An arginine on one of the target's helices sits in the middle of this site, with a nearby aspartate on one side and a lysine-bearing strand on the other. The target is a Holliday junction resolvase RusA-like endonuclease from Lachnospiraceae, and the binder is an antibody Fv. All structures and verdicts here come from predictions of the interface, and none has been tested by experiment.

Target sequence: MKYKIIIPGQMKGLNELLNGRYYDKRSRSYHNKVKSENDALCVDAIRFSRSLRKVKIQNPIIIDYRIFAGDKRHDRMNLLSAIDKSFEDALQKTGIIKNDGWDDVLNTTHSFYIDRENPRIEITIMEVDT

Starting antibody: VH: QVQLVQSGAEVKKPGSSVKVSCKASGYTFTDYAMHWVRQAPGQGLEWIGYIFPLNDVTEYNQNFKDKATITADESTNTAYMELSSLRSEDTAFYFCARWADAFDYWGQGTTVTVSS VL: DIQLTQSPSSLSASVGDRVTMSCKSSQSLISSSSGKTYLAWYQQKPGKAPKLLIYWGNKLKSGVPSRFSGSGSGTDFTLTISSLQPEDIATYYCHQYYSGDTFGGGTKLEIK

Numbering runs sequentially along each chain, without an antibody numbering scheme. That central arginine is the target's Arg50. Each candidate is made from and compared with the template, our best design so far.

## Candidate 1

Heavy Asn55 touches the target's Met1 and hydrogen-bonds to the backbone of Lys2 and Ser51. Light Tyr38 hydrogen-bonds to target Asp44 and joins light Tyr98 against Phe48, while light Asp101 pairs with Arg50. What is the predicted effect on binding of heavy N55M with light Y38M, Y98A and D101L?

Result: Strongly negative. No reliable pose emerges. Losing polar and aromatic contacts together probably costs too much, though we cannot single out one substitution.

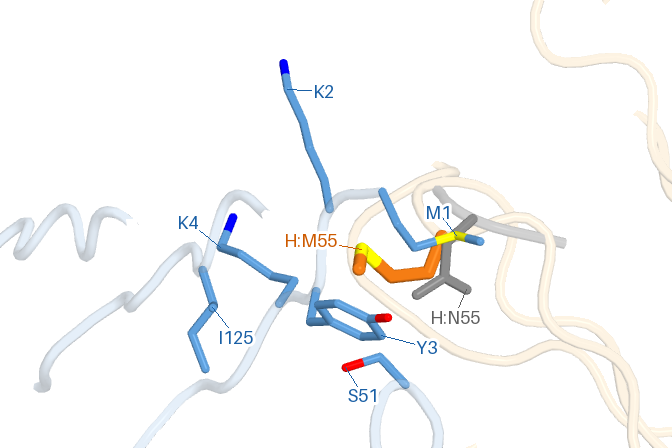
Heavy N55M, overlaid on the template's pose near target Met1, Lys2 and Ser51, with the old side chain gray, the new one orange and target residues blue. Dashes in these pictures mark polar contacts in a single prediction; the text follows the consensus of the predictions, so the two can differ.

## Candidate 2

Heavy Phe52 rests on the target's Lys4, Arg50 and Ser51, and heavy Leu54 on Lys2, Tyr3 and Lys4. Light Ser33 and Ser34 hydrogen-bond to target Asp44. Are heavy F52L and L54M with light S33K and S34K a predicted help, a hindrance or neither?

Result: A major hindrance. The antibody has no trustworthy placement. Lysines may be too long to replace the serines, but the heavy substitutions could equally be responsible.

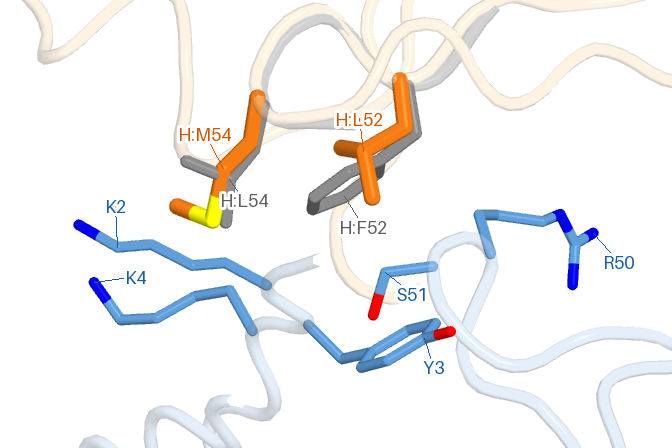
Heavy F52L and L54M, overlaid on the template's pose beside target Lys2, Tyr3, Lys4, Arg50 and Ser51.

## Candidate 3

Heavy Leu54 lies along the target's strand from Lys2 to Lys4. Does L54I improve predicted binding?

Result: No, it is roughly neutral, and we keep leucine. Isoleucine covers the same residues, suggesting that either branching pattern fits.

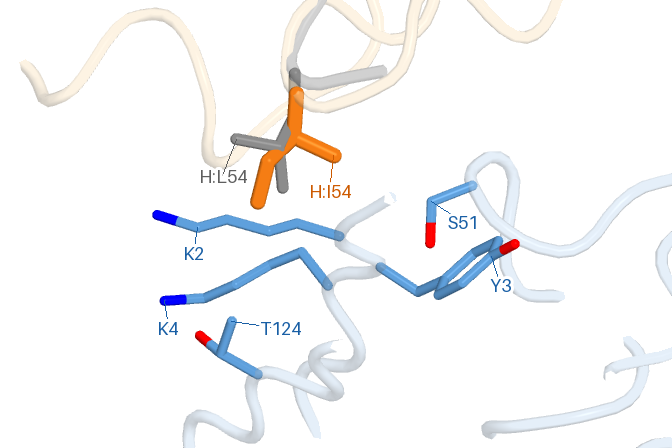
Heavy L54I beside target Lys2, Tyr3 and Lys4.

## Candidate 4

Light Ser34 hydrogen-bonds to the target's Asp44. What verdict would you give S34D?

Result: Very unfavourable; predicted binding drops sharply, with no dependable pose. Replacing a hydroxyl donor with a carboxylate likely sets two negative charges against each other.

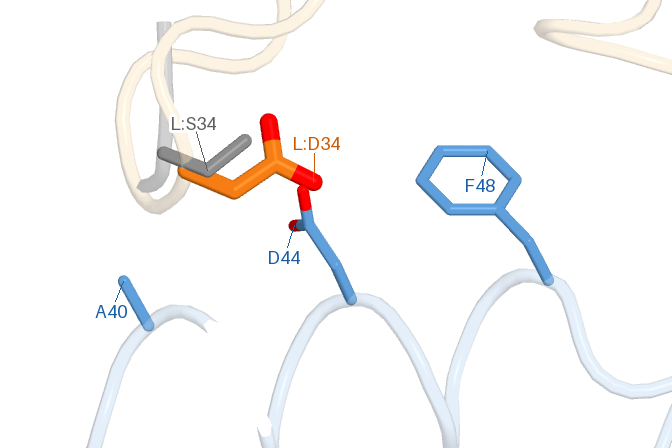
Light S34D, overlaid on the template's pose near target Ala40, Asp44 and Phe48.

## Candidate 5

Heavy Tyr32 leans on the target's Ile6. What is the predicted effect of Y32N on binding?

Result: Negative. Asparagine makes no lasting contact, presumably being too short and polar to cover isoleucine. Heavy Asp31 no longer sits near the like-charged target Glu122, but any relief is insufficient.

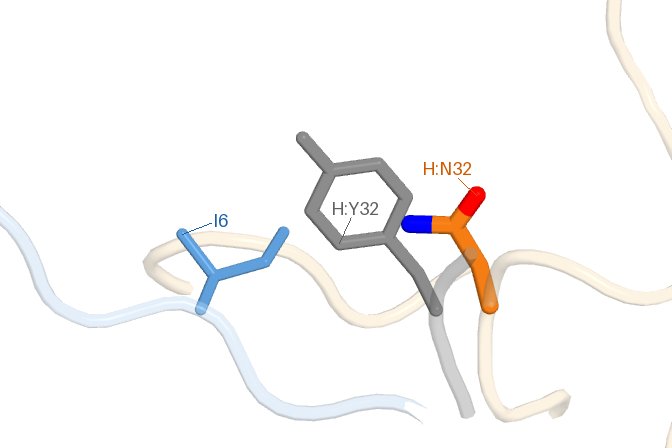
Heavy Y32N and target Ile6.

## Candidate 6

Heavy Glu59 forms salt bridges with the target's Arg53 and Lys54. Light Ser33, Ser34 and Tyr38 hydrogen-bond to target Asp44, with Tyr38 also touching Phe48. Should heavy E59H with light S33D, S34R and Y38S help or hinder binding?

Result: A large predicted hindrance. The pose becomes uncertain. Removing one acid from basic partners while adding another near Asp44 is a plausible cause, although the effects cannot be separated.

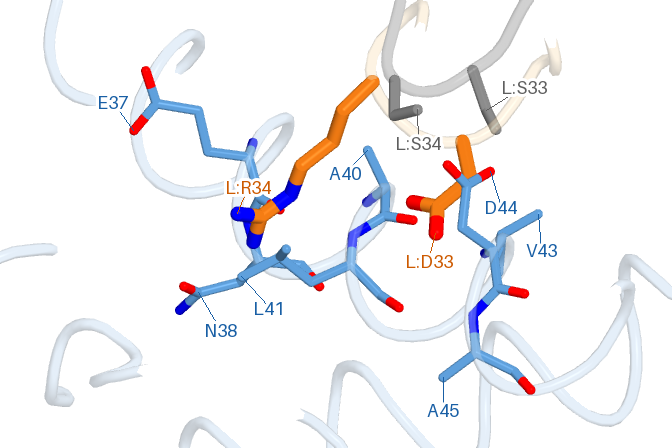
Light S33D and S34R, overlaid on the template's pose around target Ala40, Leu41 and Asp44.

## Candidate 7

We return to light Ser34 and its hydrogen bond to target Asp44. Does S34G improve predicted binding?

Result: No, it makes it worse. Glycine holds no steady contact, though the cost is smaller than with aspartate. This suggests that the hydroxyl is useful and that a negative charge adds a further penalty.

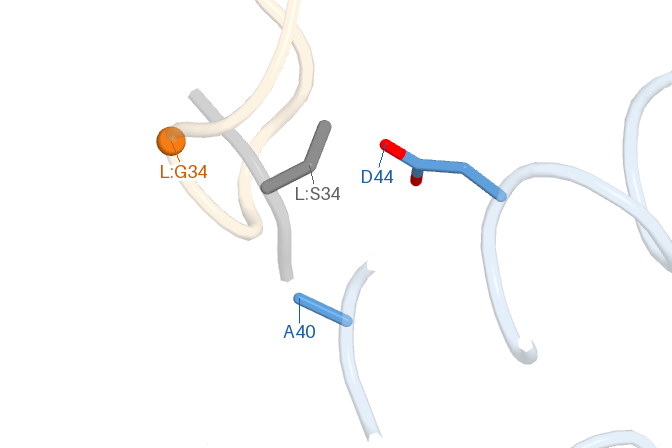
Light S34G near target Ala40 and Asp44.

## Candidate 8

Heavy Asp31 forms a salt bridge with the target's Lys4 but also lies near its acidic Glu122. What is your verdict on D31Y?

Result: Highly unfavourable; predicted binding falls steeply, and no convincing pose remains. The salt bridge may outweigh the nearby repulsion, or the ring may simply not fit.

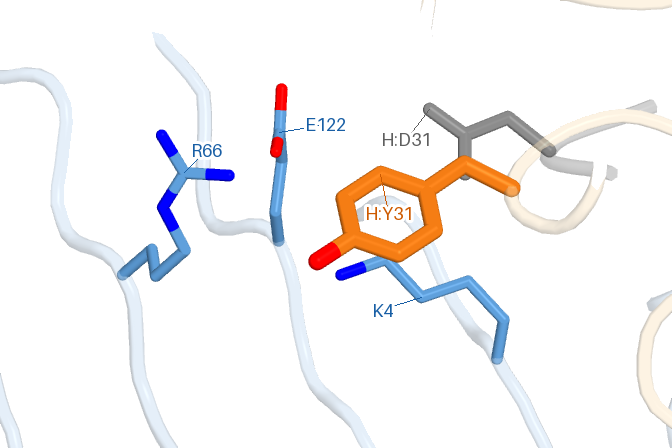
Heavy D31Y with target Lys4, Arg66 and Glu122.

## Candidate 9

Heavy Val57 only grazes the target's Arg50 and Ser51. What is the predicted effect of V57N on binding?

Result: Positive, and this becomes the template. Asparagine hydrogen-bonds to the target backbone at Arg50, Ser51 and Arg53. Heavy Asn55 gains a bond to Ser51, while heavy Tyr50 loses its bond to the Arg50 backbone. The amide probably satisfies backbone groups exposed where the helix gives way to a loop, as valine cannot.

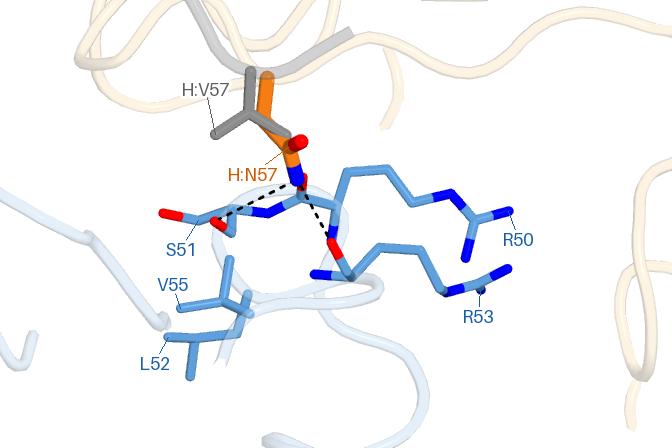
Heavy V57N beside target Arg50, Ser51 and Arg53.

## Candidate 10

Heavy Phe52 contacts the target's Lys4, Arg50 and Ser51. Heavy Asn55 and Asn57 bond to the target backbone, while heavy Ala102 has no steady partner. Are heavy F52Y, N55H, N57I and A102S a predicted help, a hindrance or neither?

Result: A severe hindrance. The complex has no reliable arrangement. Isoleucine cannot make the side-chain hydrogen bonds of Asn57, which may explain part of the loss.

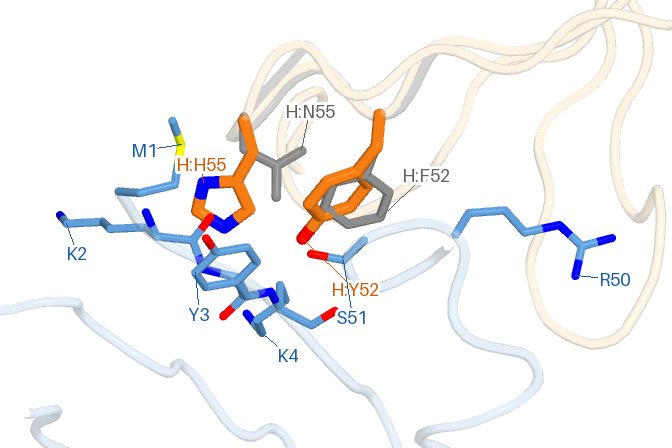
Heavy F52Y and N55H, overlaid on the template's pose near target Met1, Lys2, Lys4, Arg50 and Ser51.

## Candidate 11

Heavy Tyr50 presses against the target's Arg50. Does Y50S improve predicted binding?

Result: No, it weakens it. Serine loses touch with the target, and although heavy His35 now contacts Arg50, that does not compensate. The long arginine side chain seems to benefit from a broad surface beside it.

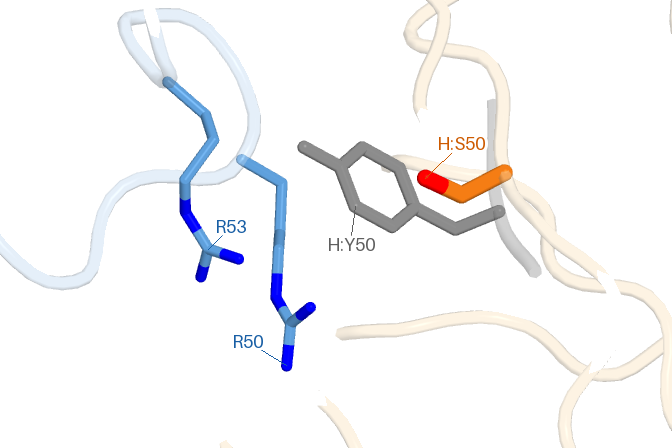
Heavy Y50S near target Arg50 and Arg53.

## Candidate 12

Consider again heavy Tyr32, resting on target Ile6. What verdict would you give Y32F?

Result: Neutral; predicted binding is essentially flat, so tyrosine stays. Phenylalanine preserves the Ile6 contact. Together with Y32N, this suggests that the ring matters and the hydroxyl is dispensable.

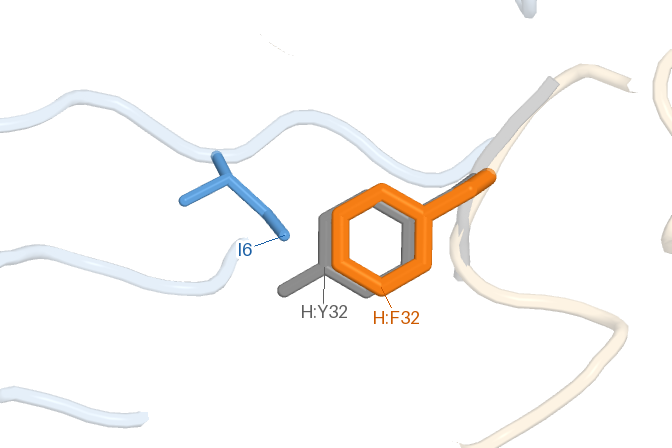
Heavy Y32F and target Ile6.

## Candidate 13

Heavy Asn57 bonds to the target backbone at Arg50, Ser51 and Arg53. What is the predicted effect of N57E on binding?

Result: Strongly negative. No credible pose is found. Nearby arginines make an acid look tempting, but glutamate is longer and cannot donate side-chain hydrogen bonds, so it probably suits this backbone poorly.

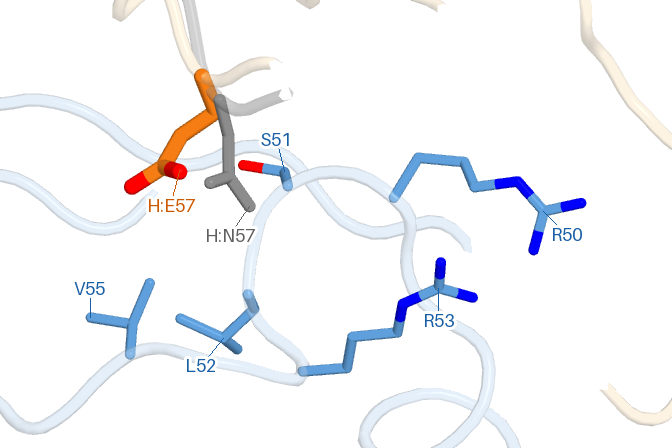
Heavy N57E beside target Arg50, Ser51 and Arg53.

## Candidate 14

Heavy Tyr32, Tyr50 and Leu54 cover the target's Ile6, Arg50 and Lys2 to Lys4, respectively. Light Tyr97 brushes target Phe48 and Arg50. Should heavy Y32L, Y50L and L54G with light Y97W help or hinder binding?

Result: A large predicted hindrance. Heavy Leu50 still meets Arg50, but Leu32 hardly reaches Ile6, Gly54 only skims Lys2, and Phe52 loses Arg50. Light Trp97 remains marginal. Heavy Thr30 and Asp31 gain polar contacts with target Lys2, which apparently cannot offset the thinner packing.

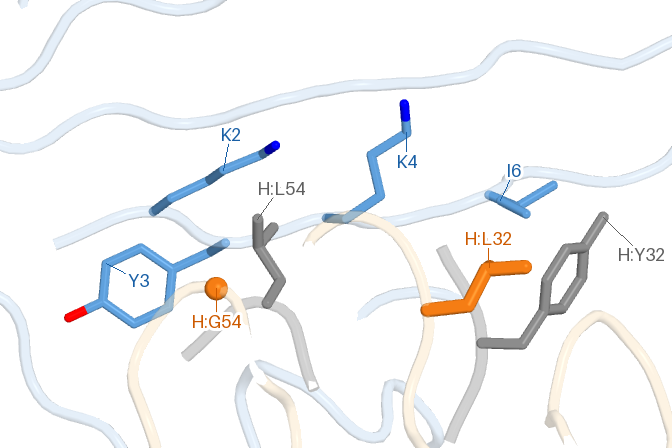
Heavy Y32L and L54G along target Lys2, Tyr3, Lys4 and Ile6.

## Candidate 15

Light Lys36 makes only glancing contact with the target's Leu41 and Asp44. Does K36R improve predicted binding?

Result: Yes, and it joins the template. Arginine touches the same residues just as lightly, so the contacts do not explain the gain.

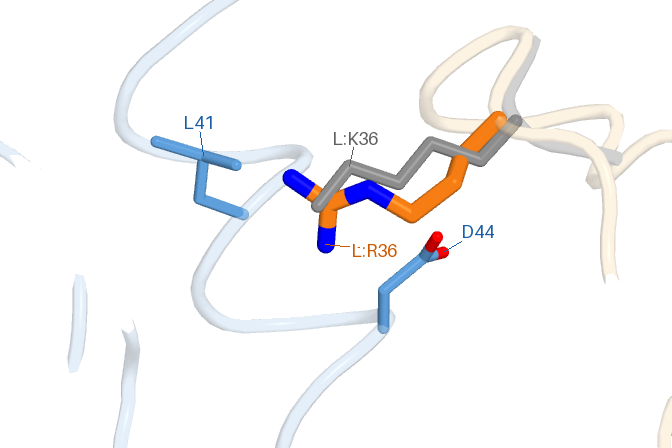
Light K36R near target Leu41 and Asp44.

## Candidate 16

Heavy Tyr50 and Trp99 lie against the target's Arg50, heavy Asp101 skims its Pro8, and light Ser31 hydrogen-bonds to its Asp44. What is your verdict on heavy Y50F, W99D and D101N with light S31F?

Result: Favourable; predicted binding rises, and all four enter the template. Heavy Asp99 forms a salt bridge with Arg50, Phe50 touches Arg50 and Arg53, and Asn101 has no steady contact. Light Phe31 spreads over target Val43, Asp44, Arg47 and Phe48. Asp44 loses its bonds to light positions 31 and 33, but gains a salt bridge from light Arg36 and packing from Ser34 and Tyr38. Charge pairing and broader coverage of the helix may both contribute; no substitution is tested alone.

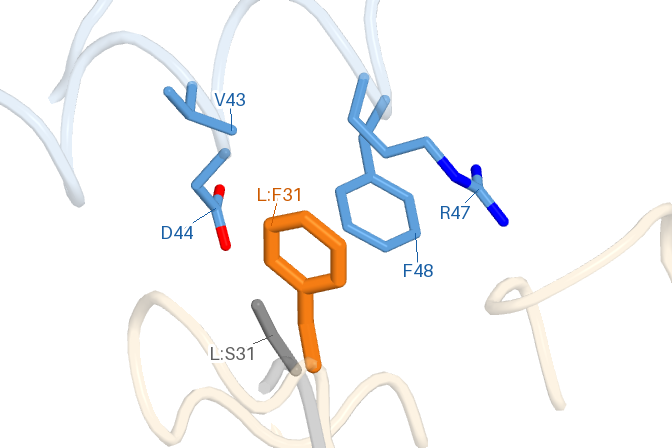
Light S31F against target Val43, Asp44, Arg47 and Phe48.

## Candidate 17

Heavy Phe52 sits among the target's Lys4, Arg50 and Ser51. What is the predicted effect of F52W on binding?

Result: Strongly negative. Tryptophan touches the same residues, so the contacts offer no explanation. The larger ring may fit poorly between strand and helix.

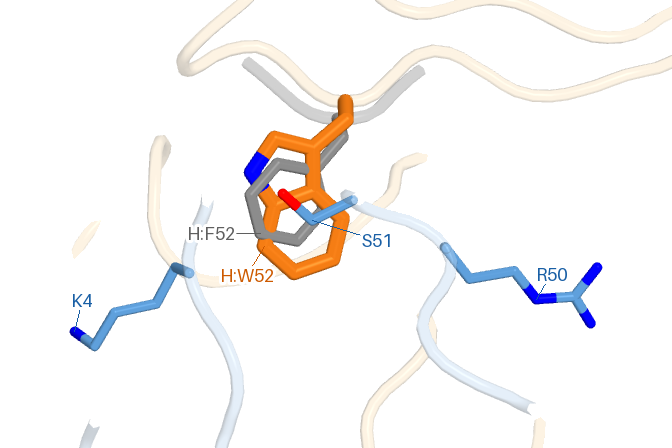
Heavy F52W with target Lys4, Arg50 and Ser51.

## What this target wants

Candidate 16 is the best design, with a confidently modelled interface and far better predicted binding than the start. It carries heavy Y50F, V57N, W99D and D101N, and light S31F and K36R.

Final antibody: VH: QVQLVQSGAEVKKPGSSVKVSCKASGYTFTDYAMHWVRQAPGQGLEWIGFIFPLNDNTEYNQNFKDKATITADESTNTAYMELSSLRSEDTAFYFCARDANAFDYWGQGTTVTVSS VL: DIQLTQSPSSLSASVGDRVTMSCKSSQSLIFSSSGRTYLAWYQQKPGKAPKLLIYWGNKLKSGVPSRFSGSGSGTDFTLTISSLQPEDIATYYCHQYYSGDTFGGGTKLEIK

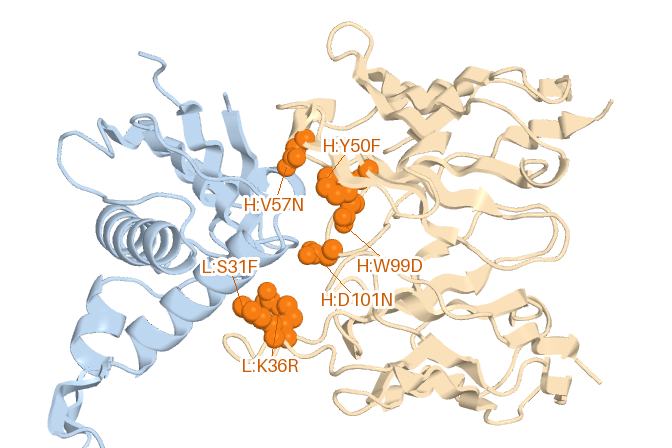
The final complex, with the target pale blue, the binder pale orange and side chains that differ from the start as orange spheres.

The predictions favor surrounding target Arg50 with rings at heavy 50 and 52 and acids at heavy 99 and light 101. They favor asparagine at heavy 57 for the adjoining backbone, in a design that retains heavy Asn55 and the salt bridge from heavy Glu59 to target Arg53.

Around target Asp44 and Phe48, the preferred arrangement has light Ser34 and Tyr38 as donors, Arg36 for charge, and Phe31 and Tyr98 for packing. Phe31, like heavy Asp99, has support only as part of a group. Along the target's strand, the predictions favor aspartate at heavy 31 for Lys4, an aromatic ring at heavy 32 for Ile6, and leucine or isoleucine at heavy 54.

They argue against aspartate or glycine at light 34, glutamate at heavy 57, tyrosine at heavy 31, small polar residues at heavy 32 or 50, and tryptophan at heavy 52.